Substitutions in a minibinder against a YgiT-type zinc finger protein

The binder covered a mostly helical surface of a YgiT-type zinc finger protein from Eubacteriales, along with the loops beside it. There, nonpolar side chains lay among charged ones, including long, flexible arginines.

Target sequence: MFCDYCGRDTPCASVLRDRAVTIHGVRIPIQYKTHICGCCGEEIFDEAVETKIMQIAQEQYRKKKSILPAERLRKYMKENGLSPEEMAQKAECAVGEIIAASTGRLLDTNTDAKIKKAVGQ

Starting binder, 65 residues: SKENLKKLIRQAKELEKQIEEGESEEEAYKGIKEMFPQPEYLKGFSKAEALQQVREAIEFLESLQ

Structures and outcomes were computed rather than measured, so every statement about binding is a prediction from a modelled interface.

At the start, binder residues L5 and L8 of helix 1 and L61 and L64 of helix 3 gathered around target P84. Binder F60 lay against the target helices, while the loop carrying F36 and Y41 reached toward target R105 and L106. Each trial altered the baseline, meaning the best design so far, and all substitutions were in the binder.

Trial 1 combined M35→Q, Y41→W, Q53→S and A57→G, giving a poorer predicted binder. Y41 had touched target H24 and L106 and hydrogen bonded to the L106 backbone, while Q53 had hydrogen bonded to target R105. M35 and A57 had only grazed the surface. Serine may have been too short to reach the arginine, but the variant could not be placed reliably, and no single substitution could be blamed.

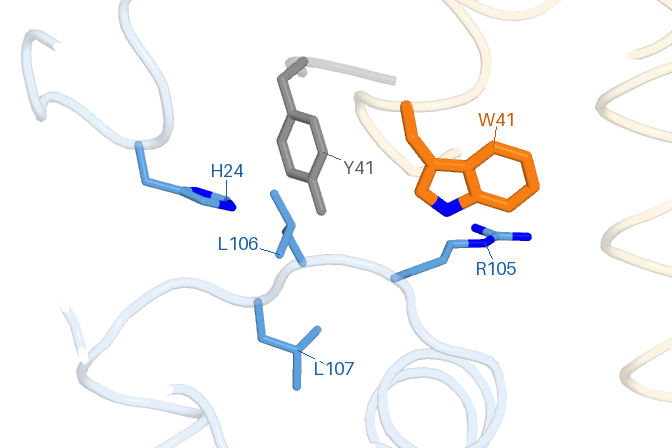
Y41→W, overlaid on the earlier pose, with the old side chain gray, the new one orange, and target H24, R105, L106 and L107 blue. Each close-up shows one of several predicted models, with close polar atoms joined by dashes; only those that persist from model to model count as bonds in the text.

Trial 2 made F60→E in helix 3, and the predicted effect was negative. The ring had rested against target R74, M77 and S102, and without it no dependable arrangement emerged. Glutamate could in principle pair with the arginine, but probably could not replace the broad nonpolar contact.

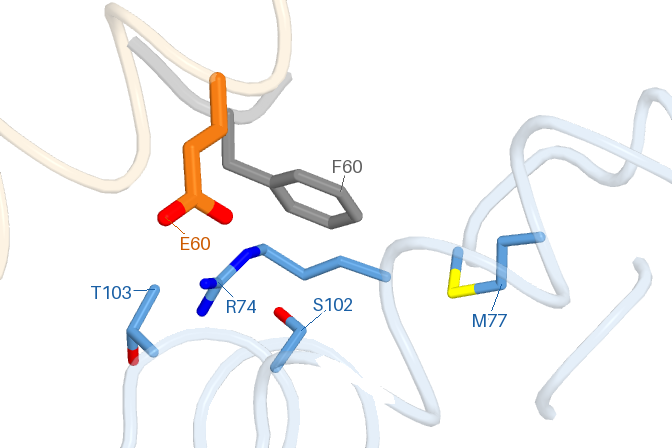
F60→E, overlaid on the earlier pose, near target R74, M77, S102 and T103.

In trial 3, L8→K, Q38→G, F60→Q and L64→F were together expected to hurt. Both leucines had met target P84, whereas Q38 in the loop had only brushed target L107. Making positions 8 and 60 polar plausibly eroded the hydrophobic face, although the variant's position was too uncertain to show this.

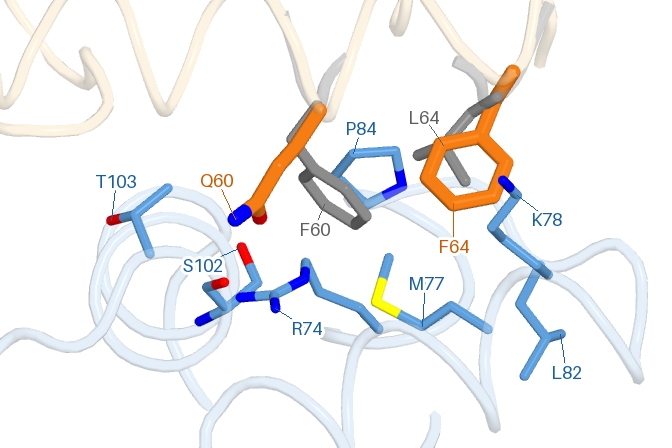
L64→F and F60→Q, overlaid on the earlier pose, near target R74, M77, P84 and S102.

Trial 4 introduced P37→R, Y41→M, L61→Y and L64→M, and the design was less likely to bind, by the model. P37 had sat against target G96, and L61 between target P84 and I99. Larger side chains may have crowded these close contacts. However, positions 41 and 64 also lay in the interface, and no trustworthy complex was available to separate the effects.

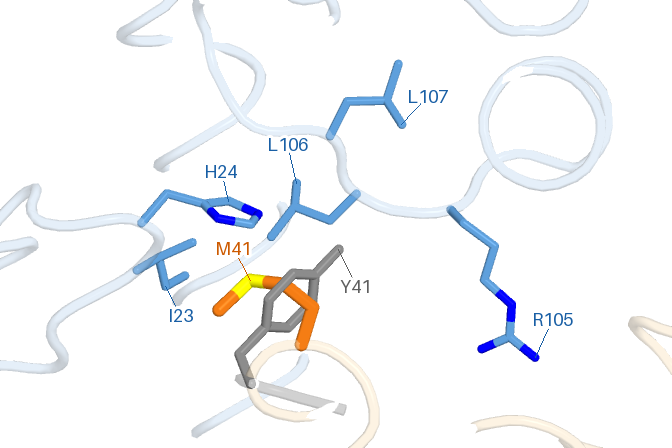
Y41→M near target I23, H24, R105, L106 and L107.

Trial 5, S63→G in helix 3, left predicted binding about the same. Serine had only skimmed target K78, so there was little to lose. Elsewhere, binder L5 left target P84, while binder P37 and Q38 gained contacts with target E97, L107 and D108, perhaps in compensation. The substitution was not kept.

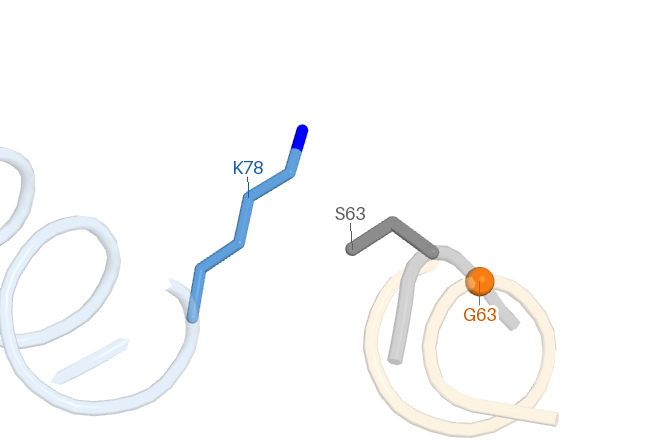
S63→G beside target K78.

Trial 6 tested Y41→Q, with a neutral predicted effect. Glutamine held none of tyrosine's contacts with target H24 and L106, which suggested that the ring and its hydrogen bond brought little net benefit. The starting design was still the baseline.

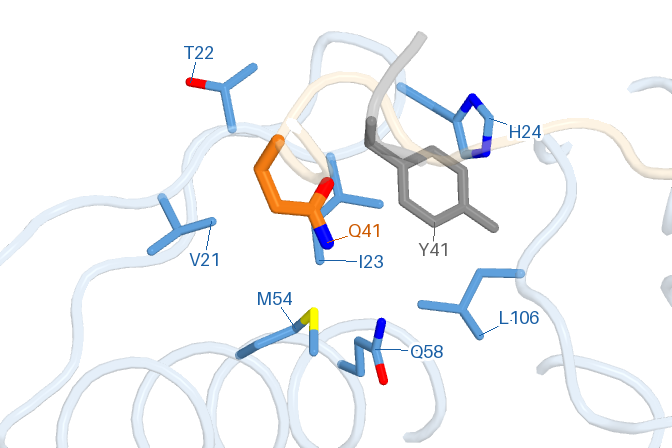
Y41→Q near target I23, H24, M54, Q58 and L106.

Trial 7 made F36→M in the loop and was predicted to boost binding greatly. Phenylalanine had lain against target I99 and R105, whereas methionine settled on target G96, I99 and A100. A flexible, unbranched side chain probably followed this helix surface more closely than a rigid ring. Binder P37 also gained target E97, and binder Y41 reached target I23 and M54 while losing its hydrogen bond to L106. M36 entered the baseline.

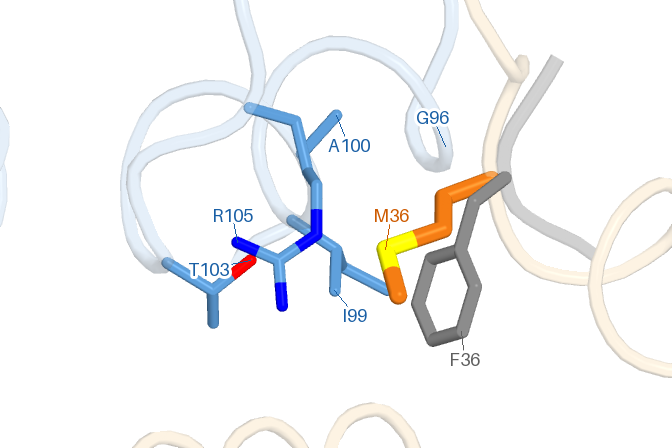
F36→M near target G96, I99, A100, T103 and R105.

Trial 8, E23→L, gave a better predicted binder. Neither side chain at this loop position made lasting contact with the target, so the contacts did not explain the gain. L23 was carried forward.

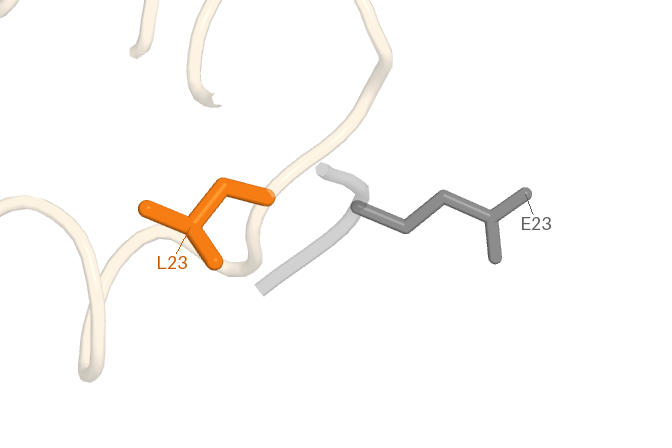
E23→L, with no target residue close enough to draw.

In trial 9, L64→I near the end of helix 3 was predicted to diminish binding. In this baseline leucine touched both target M77 and P84, but isoleucine kept only P84. The two are isomers, and branching closer to the backbone apparently cost the reach to M77. Leucine stayed.

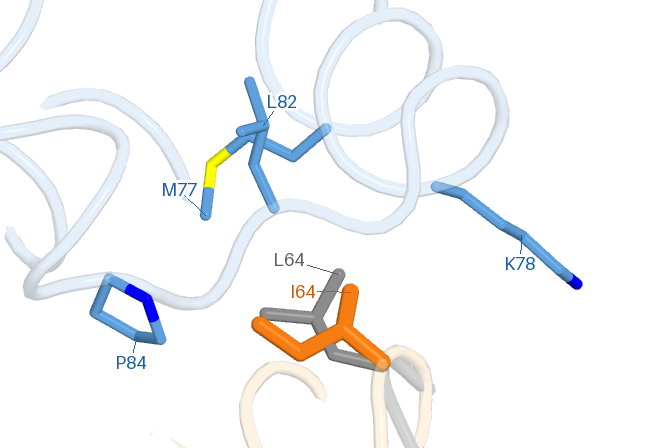
L64→I near target M77, K78, L82 and P84.

Trial 10 made M36→A, and the predicted effect was strongly negative. Alanine touched target G96 and A100 but lost I99. Binder L8 and P37 also lost contacts, and binder Y41 moved its hydrogen bond from target Q58 to L106. Taken with trial 7, this suggested that the site needed length as well as flexibility, and methionine was retained.

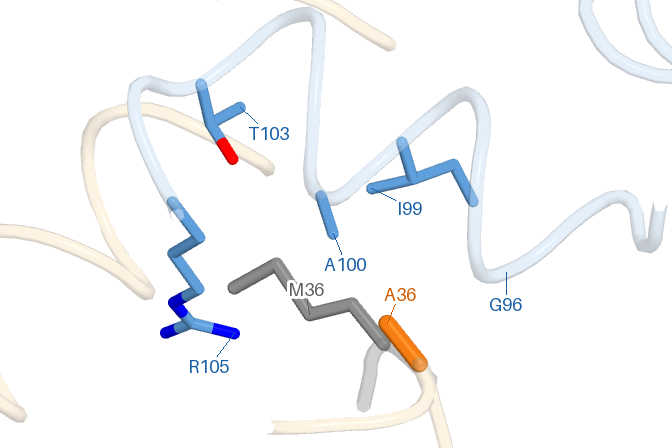
M36→A near target G96, I99, A100, T103 and R105.

Trial 11, E21→D in helix 1, made no appreciable difference to predicted binding. Neither acid steadily engaged the target, and the substitution preserved the charge, so little change was unsurprising. The baseline kept E21.

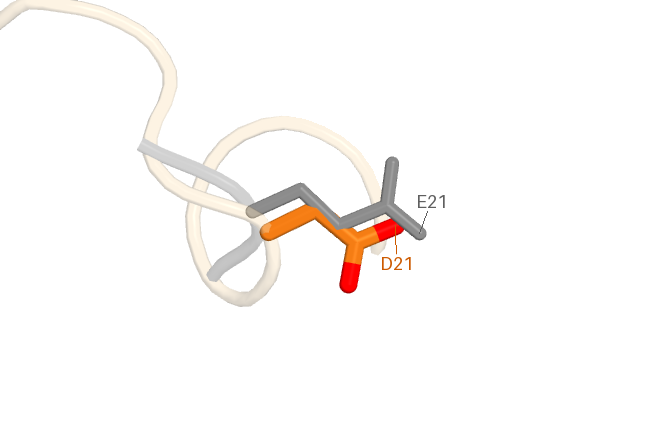
E21→D, with no target residue close enough to draw.

Trial 12 introduced L61→P and produced a far poorer predicted binder. Leucine had covered target I99, and the variant found no convincing position on the target. Proline lacks the backbone amide hydrogen that a helix uses, so it probably distorted helix 3 besides removing that contact. It was discarded.

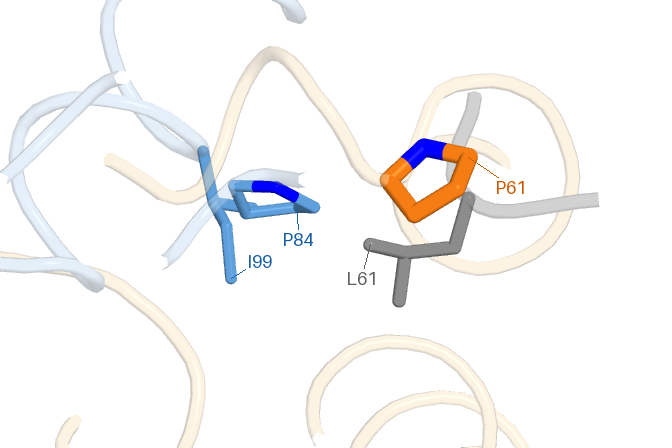
L61→P, overlaid on the earlier pose, near target P84 and I99.

Trial 13 combined I32→V, E40→R, Y41→G and G44→F, and the design was more likely to bind, by the model. Glycine gave up tyrosine's contacts with target I23, M54 and Q58, but binder L42 took over I23 and Q58, and binder P39 reached target L106. Where E40 had hardly met target H24, R40 lay against it and formed a backbone-to-backbone hydrogen bond. The loop seemed to fit better as a whole, although binder Q53 lost its hydrogen bond to target R105. Positions 32 and 44 had no persistent target contact before or after. This trial alone could not apportion credit, and all four substitutions joined the baseline.

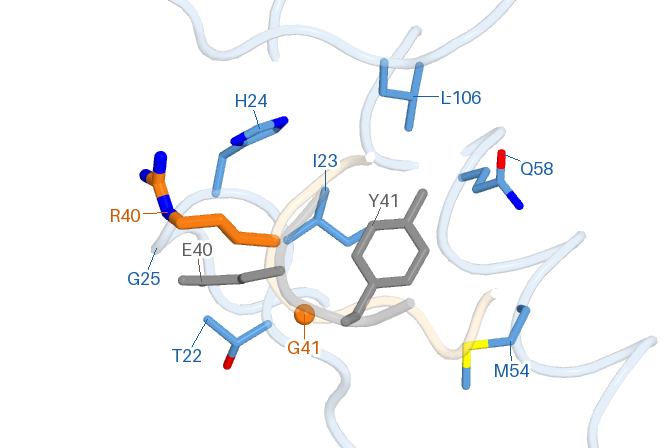
Y41→G and E40→R near target I23, H24, M54, Q58 and L106.

In trial 14, L5→F, M35→G, R40→K and G41→D were expected to hurt considerably. L5 had rested on target P84 and R40 on target H24, while the other two made only glancing contacts. Glycine might have loosened helix 2, or aspartate strained the loop, but without a reliable complex these remained guesses. None was kept.

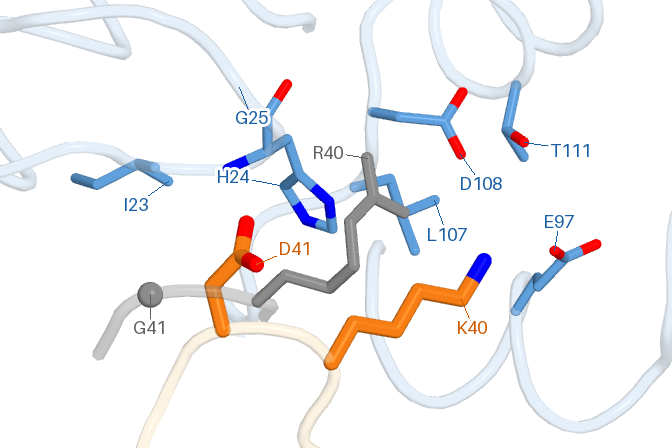
R40→K and G41→D, overlaid on the earlier pose, near target I23, H24, G25, E97 and L107.

Trial 15 made the single reversion G41→Y, which was predicted to diminish binding. Glycine had merely grazed target V21 and T22, whereas tyrosine spread over target I23, H24, M54, Q58 and L106, and binder E49 gained a salt bridge to target R105. Yet binder P39 lost target H24 and L106, and binder R40 lost its backbone hydrogen bond. The ring apparently made its contacts at its neighbours' expense, consistent with its dispensability in trial 6. Glycine remained.

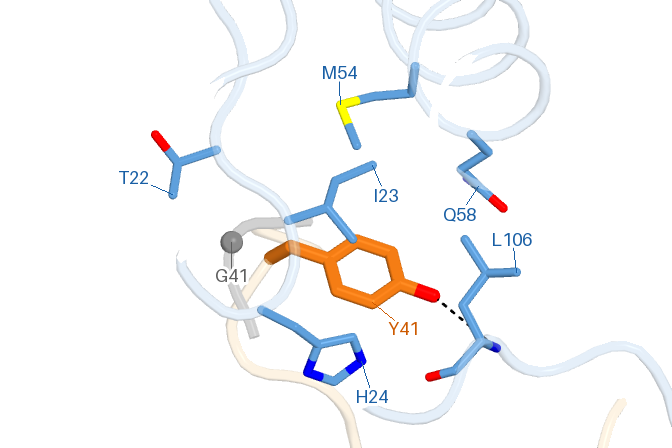
G41→Y near target T22, I23, H24, M54, Q58 and L106.

Trial 16 brought together P39→M, G41→R, L42→E and Q53→I, leaving the design much less likely to bind, by the model. The binder shifted on the target. Position 39 moved from target H24 and L106 to R105, which position 53 still touched, and neither R41 nor E42 held a contact. Binder P37 also came away from target G96, E97 and A100. Losing a rigid proline and replacing leucine with a charge may together have unseated the loop. The baseline was unchanged.

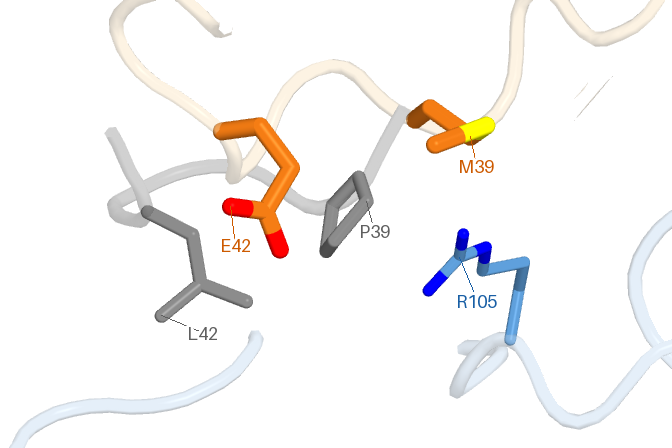
L42→E and P39→M near target R105, with the old binder overlaid on the new pose.

Trial 17 tested F60→R, and its predicted effect was strongly negative. Phenylalanine had nestled among target R74, M77, S102 and T103, and the variant had no well-defined placement. Repulsion from R74 may have contributed, but glutamate had also fared poorly here, so loss of the nonpolar ring was the simpler shared explanation. F60 was kept.

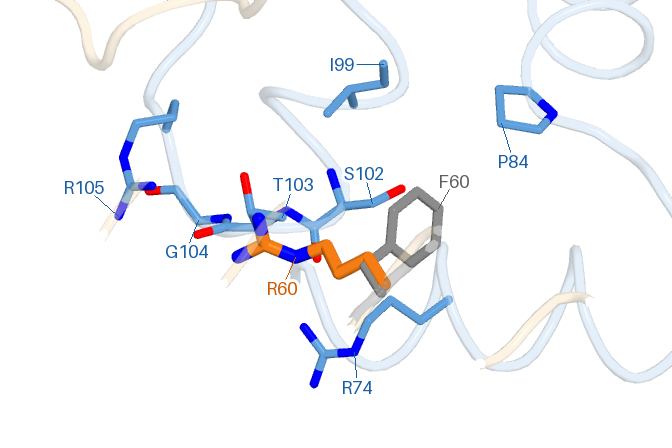
F60→R, overlaid on the earlier pose, near target R74, S102, T103 and R105.

The best design overall came from trial 13. It carried E23→L, I32→V, F36→M, E40→R, Y41→G and G44→F, and was a far better predicted binder than the start, with a confidently modelled interface.

Final sequence: SKENLKKLIRQAKELEKQIEEGLSEEEAYKGVKEMMPQPRGLKFFSKAEALQQVREAIEFLESLQ

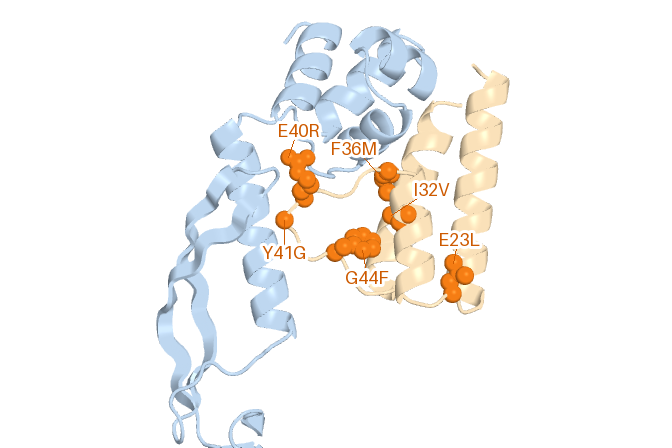
The final complex, with the target pale blue, the binder pale orange, and side chains that differ from the start as orange spheres.

The predictions favored a nonpolar helical face on the binder: leucines at 5, 8 and 64 around target P84, leucine at 61 on target I99, and phenylalanine at 60 against target R74 and M77. Polar contacts flanked this face in the final model, with binder N4 hydrogen bonded to target E85 and binder E56 paired with target R105, although neither position was varied. In the binder loop, the predictions favored a long, flexible, nonpolar side chain at 36 over target I99 and A100. They also preferred glycine to tyrosine at 41, in a loop where P37, P39, L42 and the backbone of R40 lay against the target. They argued against charge at 60, proline at 61, early branching at 64, a very short side chain at 36, and bulk in the loop that displaced its neighbours.